# Tuning a nanobody against a FLYWCH-type domain

The target is a FLYWCH-type domain-containing protein from *Macrosiphum euphorbiae*, and the sequence shown may be a single domain of it.

Target: MEVIKSNKGGNKICWRGYTYIMKHQGRKRLTWRCTKERSLKCRGTMYTDLQIGHPQIGKVHSHIADKHEVNAIKCIYKLKEAAKQTKTNPAEIYAENVKTLDAQSQA

Starting nanobody, numbered sequentially along the chain: QVQLVESGGGLVQAGGSLRLSCAASGSIFSLLTMGWYRQAPGKQRDFLAVIQPDGGTNYADSVKGRFTISRDNAKNTAYLQMNSLKVEDTAVYYCAAENTVDPFDSYWGQGTQVTVSS

In silico complex, binder last:
Amino acid sequence: MEVIKSNKGGNKICWRGYTYIMKHQGRKRLTWRCTKERSLKCRGTMYTDLQIGHPQIGKVHSHIADKHEVNAIKCIYKLKEAAKQTKTNPAEIYAENVKTLDAQSQA
Amino acid sequence: QVQLVESGGGLVQAGGSLRLSCAASGSIFSLLTMGWYRQAPGKQRDFLAVIQPDGGTNYADSVKGRFTISRDNAKNTAYLQMNSLKVEDTAVYYCAAENTVDPFDSYWGQGTQVTVSS
């Protein structure tokens, strides 16, 4: 399970070929919904504790997992974070992060 | 390991129909979620339909009402009935499967070409 930040500063979870955004904060756990809820009418959910740990499967997704798509999303996030922090040439940042994505996609 | 083999692709005239089949082996088929995707040249792979073990279905808006996913657990096979085909439906069609229990992974077929001529 990996956690990244959305453009609005909220948490996004990448887990087992799906991505999730927070749906509800309960007393003892967080409920996360699939990011494809609107686009694909996906009913998939997951749960974590309040520290965003101990992930558990909730409702079954209404589409098949795609590990390569999720890895690309993580790579794009890393590119955007690098561009904010360094003012480095965007082509150089892209080249470094593409090398990382290729290694993860092969694993 | 799950192995998926698509069949039933080919050339069809616009307005026609075609039925794709996906034979699955190497796992308990009744536990799999089965899905269909397609990819046209130069485009991203698009979701079309999924059928869950309990028979629940979900469709992309672009094919809803024209395409029907089904399964036959006795034959370890999923189907995609495609009606009212359009030239825009021309693509390689992929079968996919997921076991959400063990192993928690997804599997993909090699694809079958569907070409719709006007």
């Amino acid at each position: 399970m990996e956690v990244i930040k959305s453009n609005k500063g909220g948490n996004k979870i990448c887990w087992r070929g799906y991505t999730y955004i927070m749906k509800h904060q309960g007393r003892k756990r967080l409920t996360w919904r699939c990011t494809k809820e609107r686009s694909l009418k996906c009913r998939g959910t997951m749960y974590t504790d309040l520290q965003i740990g101990h992930p558990q499967i909730g409702k079954v997704h209404s589409h098949i997992a795609d590990k390569h798509e999720v890895n690309a999303i993580k790579c794009i996030y890393k590119l955007k974070e690098a561009a904010k922090q360094t003012k480095t040439n965007p082509a150089e940042i892209y080249a470094e992060n593409v090398k990382t994505l290729d290694a993860q996609s092969q694993a | 390991q799950v192995q998926l083999v698509e069949s039933g692709g080919g050339l069809v005239q616009a307005g026609g129909s075609l039925r794709l089949s996906c034979a699955a082996s190497g796992s308990i088929f009744s536990l799999l979620t089965m899905g269909w995707y397609r990819q046209a040249p130069g485009k991203q792979r698009d979701f079309l339909a999924v059928i869950q073990p309990d028979g629940g279905t979900n469709y992309a808006d672009s094919v809803k009402g024209r395409f029907t996913i089904s399964r036959d657990n006795a034959k370890n096979t999923a189907y995609l009935q495609m009606n009212s085909l359009k030239v825009e439906d021309t693509a390689v069609y992929y079968c996919a499967a997921e076991n959400t229990v063990d192993p928690f992974d997804s599997y993909w077929g090699q694809g079958t070409q569907v070409t719709v001529s006007s």

All structures and outcomes here are computed, so each verdict reflects a modelled interface and not a laboratory measurement.

## CDR1 and the loops around it

The first variant combines Gly35 to Asp in CDR1 with Thr100 to Asn and Ser106 to Thr in CDR3. The change is predicted to hurt binding badly. In the starting design, our baseline, Gly35 grazes the target's Ile64, Thr100 has no stable contact, and Ser106 hydrogen-bonds to the backbone of the target's Ala65. The variant has no reliable binding pose. A charge beside a hydrophobic side chain is one plausible cause, but the three mutations cannot be separated here.

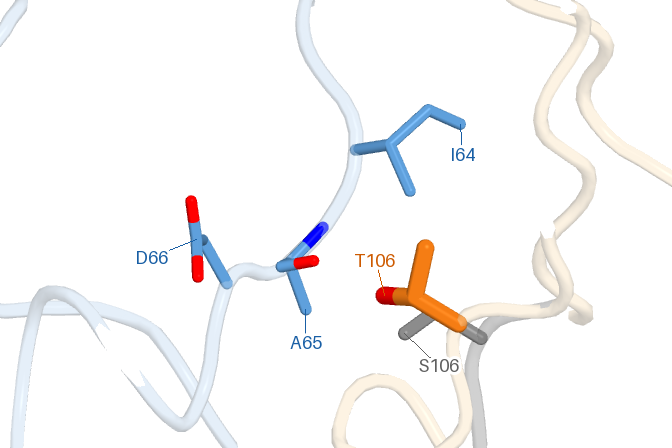
Ser106 to Thr near the target's Ile64, Ala65 and Asp66, overlaid on the baseline pose, with the old side chain gray, the new one orange and target residues blue. Throughout, dashed lines are the polar contacts of just the one model drawn; only those that persist from model to model count as bonds in the text.

The Gly35 to Pro variant shows greatly reduced predicted binding. The light touch on the target's Ile64 gives way to a complex that cannot be modelled with confidence. Proline adds a ring, restricts the backbone and removes a hydrogen-bond donor, so it may crowd Ile64 or disturb the nanobody's own strand.

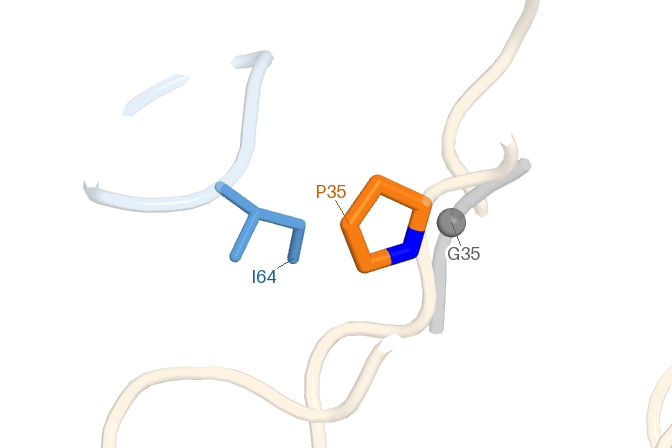
Gly35 to Pro beside the target's Ile64, overlaid on the baseline pose.

After Gly35 to Asp, Glu98 to Ala and Phe104 to Asn, the predicted affinity is far lower. In the baseline, Glu98 in CDR3 hydrogen-bonds to the target's Tyr18 and the backbone of Ala65, and rests against Tyr18 and Ile64. Phe104 lies against the target's Arg16 and Ile57. Alanine has no side-chain hydrogen bonds to offer, and asparagine has little hydrophobic surface. Either loss, or the aspartate at 35, could explain why no dependable pose emerges.

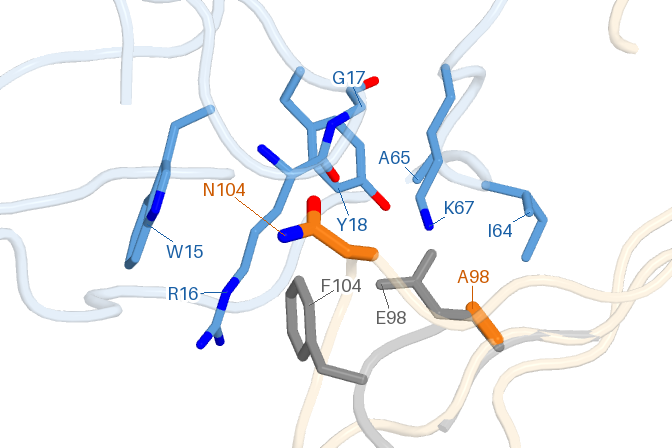
Glu98 to Ala and Phe104 to Asn, overlaid on the baseline pose, with target residues including Arg16, Tyr18, Ile64 and Ala65.

The next variant carries Asn58 to Ile in CDR2, with Phe104 to Ile and Asp105 to Phe in CDR3. This change is expected to weaken binding severely. Asn58 normally hydrogen-bonds to the target's backbone at Leu40 and Ser62, while Asp105 forms a salt bridge with the target's Lys67. Hydrophobic side chains can do neither job, and Ile104 also reshapes the surface facing Arg16 and Ile57. The pose becomes uncertain, with no single mutation clearly responsible.

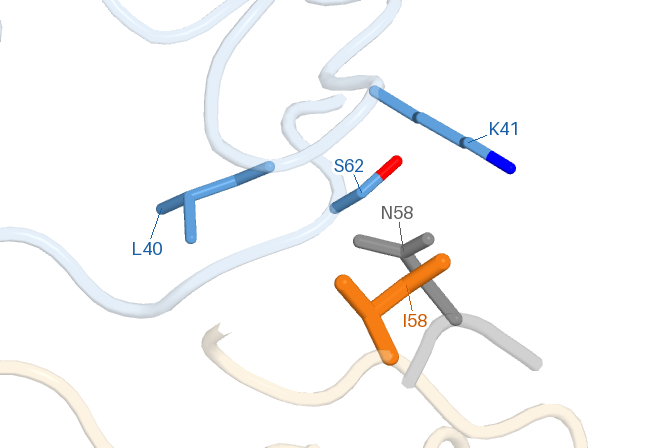
Asn58 to Ile beside the target's Leu40, Lys41 and Ser62.

## CDR3 along the target's Arg16, Tyr18 and Lys67

The Phe104 to Asp variant shows reduced predicted binding. Aspartate might seem a natural partner for the target's Arg16, but it gives up the ring that covers both Arg16 and Ile57, and the model finds no convincing pose. In this version of the loop, that packing seems worth more than a complementary charge. The starting design remains the baseline.

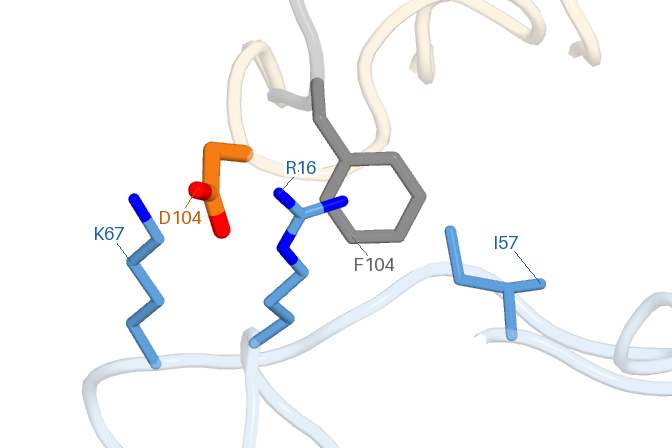
Phe104 to Asp with the target's Arg16, Ile57 and Lys67.

After Asp102 to Arg, the predicted affinity is higher. Neither side chain holds a steady contact with the target, so direct contacts do not explain the gain. Reversing the charge may change how CDR3 arranges itself. Arg102 joins the baseline.

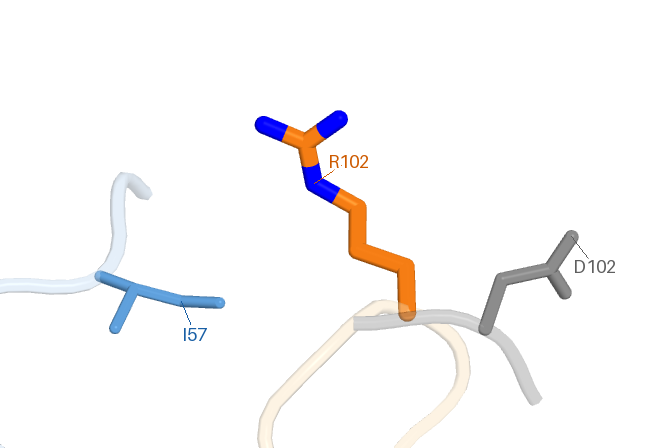
Asp102 to Arg, shown with the target's Ile57.

The Asp105 to Asn change is predicted to hurt binding. In the new baseline, Asp105 no longer keeps a stable contact with the target, and asparagine only brushes the target's Lys67. The two side chains are close in size, so the negative charge may be useful near this lysine even without a persistent salt bridge. Asp105 stays.

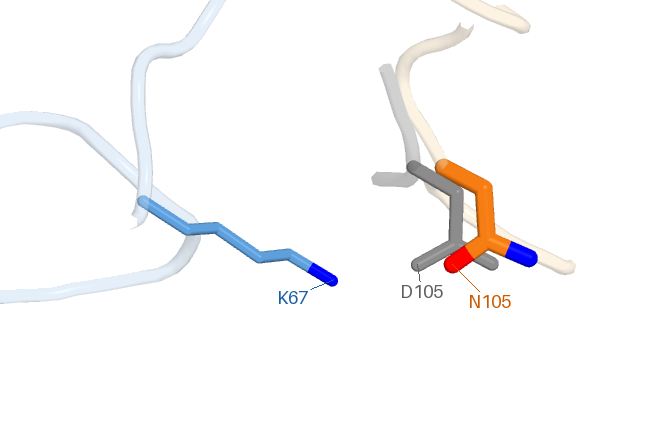
Asp105 to Asn near the target's Lys67.

The variant with Glu98 to Asp, Pro103 to Gln and Phe104 to Asp shows improved predicted binding. Asp98, one carbon shorter than glutamate, keeps the hydrogen bonds to the target's Tyr18 and Ala65 backbone, and now packs against Ala65 as well as Ile64. Where Pro103 only skimmed the target's Arg16, Gln103 lies against Tyr18 and Ile57 and makes a backbone-to-backbone hydrogen bond with Gly17. Asp104 still touches Arg16 but leaves Ile57.

CDR2 gains contacts too: Val50 reaches the target's His63 and Ile64, and Gln52 bonds to the backbone of the target's Val60. All three mutations enter the baseline, and the credit belongs to the set. Notice that Phe104 to Asp was unfavorable alone. It may be acceptable now because Gln103 takes over the contact with Ile57.

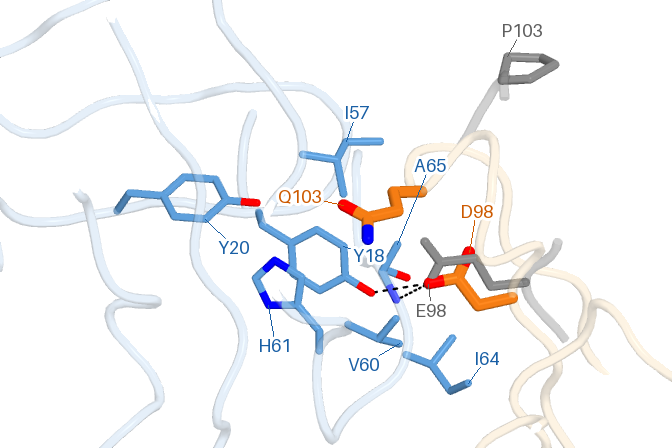
Glu98 to Asp and Pro103 to Gln among target residues including Tyr18, Ile57, Ile64 and Ala65.

## The three CDRs and the target's Ile57 to Ile64

After Thr33 to Tyr, Val50 to Tyr and Gln103 to Asp, the predicted affinity is much lower. In the baseline, Thr33 in CDR1 sits against the target's Ile64, and Val50 in CDR2 sits against its Ser62, His63 and Ile64. Two large rings could overfill this space, while Asp103 would put a charge where glutamine meets the target's Tyr18 and Ile57. Without a trustworthy pose or separate tests, these remain possibilities.

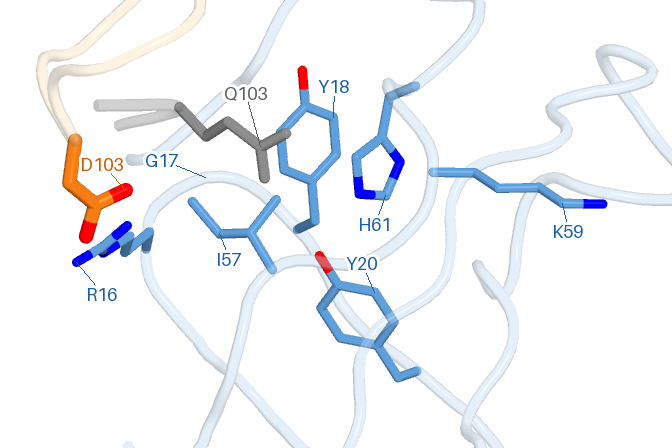
Gln103 to Asp, overlaid on the baseline pose, with target residues including Gly17, Tyr18 and Ile57.

The Asp104 to Thr change is expected to weaken binding. Aspartate packs against the target's Arg16, whereas threonine hardly reaches it. Other contacts go as well: the nanobody's Thr33 leaves Ile64, Gln52 loses its bond to Val60, and Gln103 loses its backbone bond to Gly17. This suggests that, in the remodelled loop, Asp104 helps position the wider interface, and it stays in the baseline.

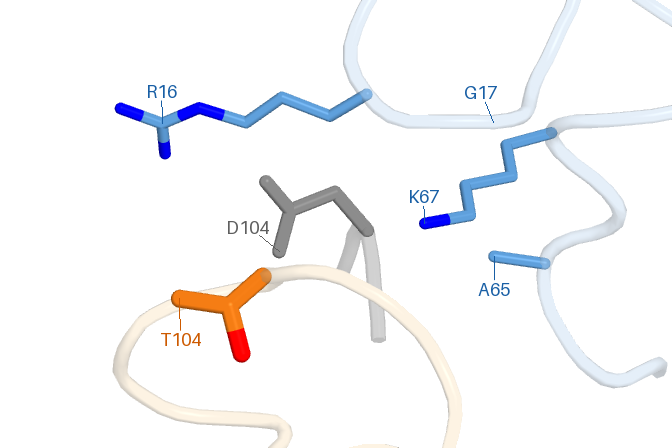
Asp104 to Thr with the target's Arg16, Gly17, Ala65 and Lys67.

The Val101 to Arg variant shows stronger predicted binding. Both side chains make only glancing contact with the target's Arg16 and Ile57, which leaves the improvement unexplained. A polar residue may simply suit this peripheral CDR3 position better. Arg101 is carried forward.

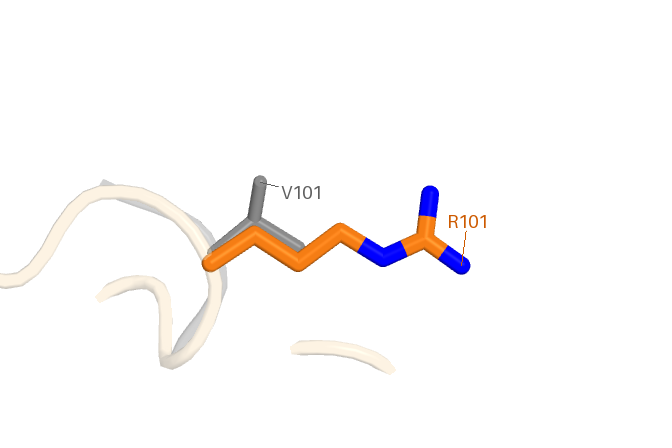
Val101 to Arg, with no target residue near enough to be drawn.

After Thr33 to Asn, the predicted affinity is higher. Threonine packs against the target's Ile64, while asparagine hydrogen-bonds to the backbone of the target's His61. The nanobody's Val50 also loses its contact with Ile64. An amide is well suited to pairing with exposed backbone, and here that bond appears to outweigh the lost packing. Asn33 becomes part of the baseline.

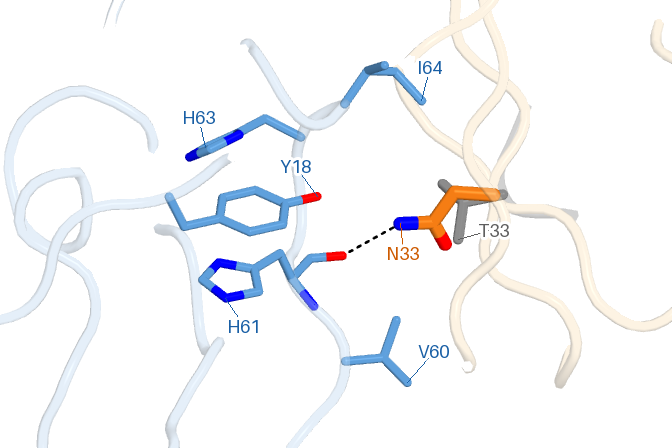
Thr33 to Asn with target residues including Val60, His61 and Ile64.

The Gln103 to Pro change, which restores the starting residue, is predicted to hurt binding. Proline packs against the target's Arg16 and Tyr18 but loses Ile57 and the backbone bond to Gly17. Neighboring Arg102 also loses a backbone hydrogen bond that it makes to Arg16 in the baseline. Two salt bridges appear, from Asp104 to the target's Arg16 and from Asp105 to its Lys67, yet they do not compensate. Proline's rigid backbone, which lacks an NH, probably pairs less well with this edge of the target. Gln103 stays.

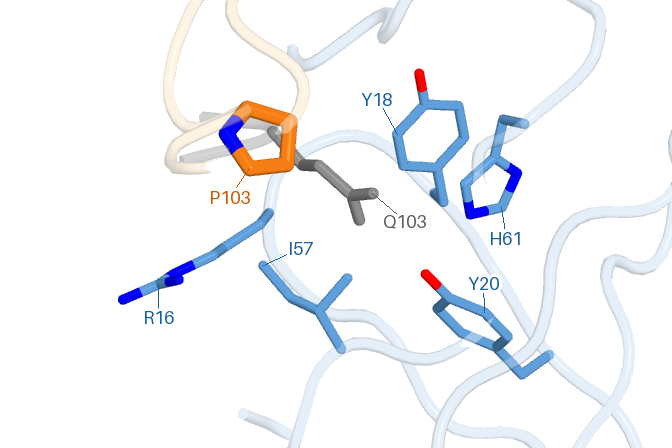
Gln103 to Pro with target residues including Arg16, Tyr18 and Ile57.

The Pro53 to Ser variant shows essentially unchanged predicted binding. This CDR2 position has no lasting target contact with either residue, but the contacts around it shift. Gln103 gains hydrogen bonds to the target's Tyr18 and His61 backbone while leaving Ile57. Asn33 loses its bond to His61, Thr100 loses its packing against the target's Val60, and Arg102 comes near the like-charged Arg16. Gains and losses seem to cancel, and the baseline keeps Pro53.

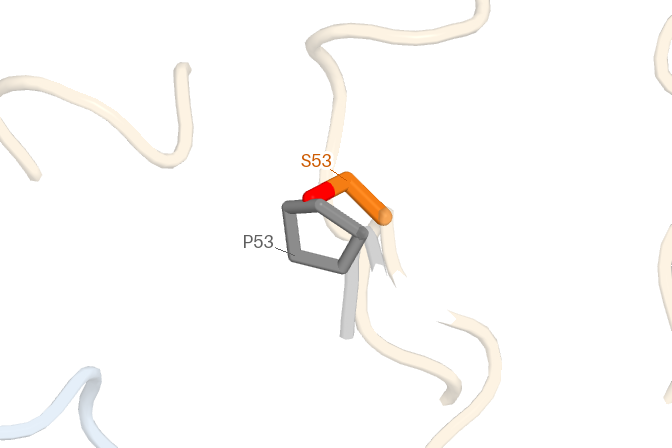
Pro53 to Ser, with no target residue within drawing range.

## Positions facing the target's Arg16 and Ile64

After Asp98 to Leu, Arg102 to Leu and Asp105 to Glu, the predicted affinity is far lower. Leu98 cannot reproduce aspartate's hydrogen bonds to the target's Tyr18 and Ala65. Leu102 removes a charge from the residue whose backbone bonds to the target's Arg16, and Glu105 lengthens a side chain that only just reaches its Lys67. No reliable pose results, and this variant alone cannot assign the cause.

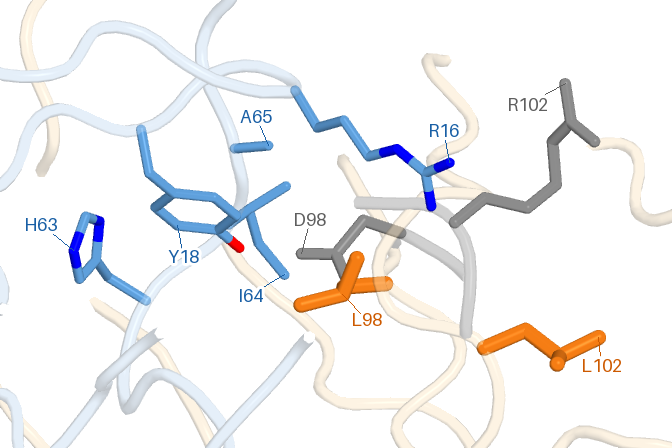
Asp98 to Leu and Arg102 to Leu with target residues including Arg16, Tyr18, Ile64 and Ala65.

The Arg102 to Trp change is predicted to hurt binding greatly. The backbone hydrogen bond to the target's Arg16 survives, so the contacts do not account for the drop. Since arginine also outperforms aspartate here, a long, flexible, positive side chain may support the loop in a way that neither alternative does.

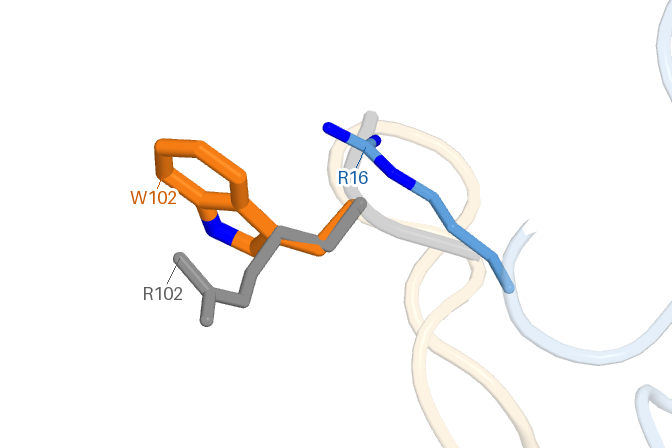
Arg102 to Trp beside the target's Arg16.

The Gly35 to Asp variant, with no accompanying mutation, shows sharply reduced predicted binding. Glycine just touches the target's Ile64, and with aspartate the model cannot settle on a pose. This mutation alone could therefore account for the two earlier triple variants that contain it, although their baseline was different. Together with the proline result, it suggests that there is little room for a side chain here.

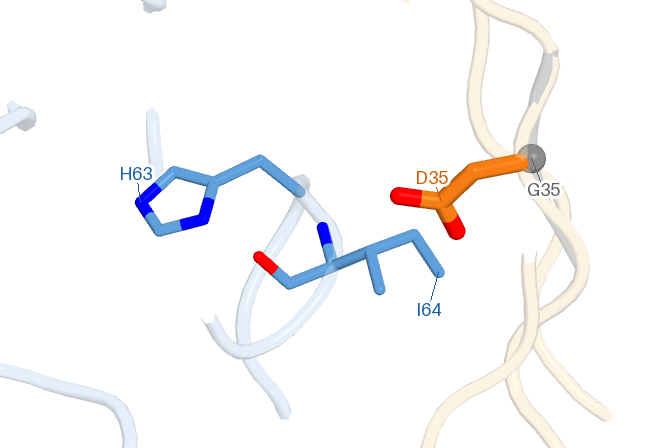
Gly35 to Asp near the target's His63 and Ile64, overlaid on the baseline pose.

After Asp98 to Leu on its own, the predicted affinity is much lower. Leucine might seem a good neighbor for the target's Ile64, but it cannot hydrogen-bond to Tyr18 or the Ala65 backbone, and the pose is no longer dependable. Aspartate and glutamate both make those bonds, so polar anchoring is the likely requirement. The baseline keeps Asp98.

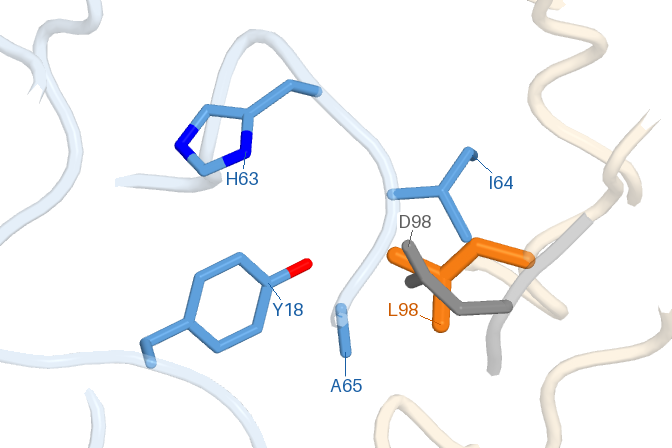
Asp98 to Leu with the target's Tyr18, His63, Ile64 and Ala65.

## The resulting nanobody

The best design carries Thr33 to Asn, Glu98 to Asp, Val101 to Arg, Asp102 to Arg, Pro103 to Gln and Phe104 to Asp. It is predicted to bind far better than the starting nanobody, and its interface is modelled with confidence.

Its sequence: QVQLVESGGGLVQAGGSLRLSCAASGSIFSLLNMGWYRQAPGKQRDFLAVIQPDGGTNYADSVKGRFTISRDNAKNTAYLQMNSLKVEDTAVYYCAADNTRRQDDSYWGQGTQVTVSS

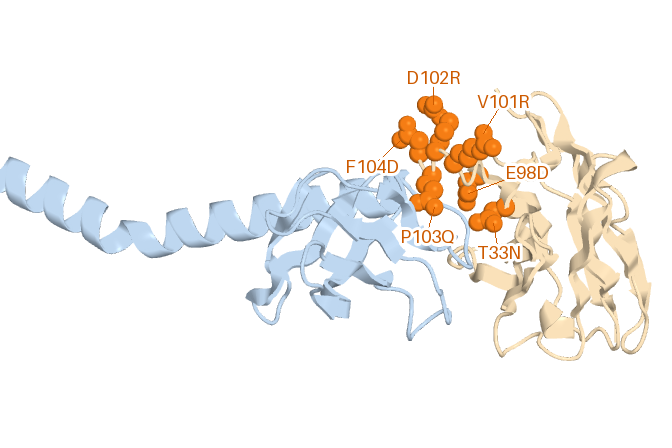
The whole final complex, with the target pale blue, the nanobody pale orange and the side chains that differ from the start as orange spheres.

## What this target wants from a binder

The predictions favor polar groups that pair with the target's exposed backbone from Val60 to Ala65. The nanobody's Asn33, Tyr37, Gln52, Asn58, Asp98 and Ser106 all do this. Around the target's Ile64, they favor a close fit from the nanobody's Tyr37, Ala96 and Asp98, with glycine left at 35. The nanobody's Phe47 and Val50 add packing, and its Asp61 forms a salt bridge with the target's Lys41, although none of these three is tested alone.

In CDR3, the models favor an acidic residue at 98 to bond with the target's Tyr18, and glutamine at 103 to cover Tyr18 and Ile57 while its backbone pairs with Gly17. They also prefer arginine at 101 and 102, for reasons the contacts leave open, and aspartate at 105. Aspartate at 104 is favored only in the remodelled loop.

The predictions argue against aspartate or proline at 35, leucine at 98, tryptophan at 102 and a return to proline at 103. They also warn against trading the backbone hydrogen bonds along the target's Arg16 and Gly17 for extra salt bridges.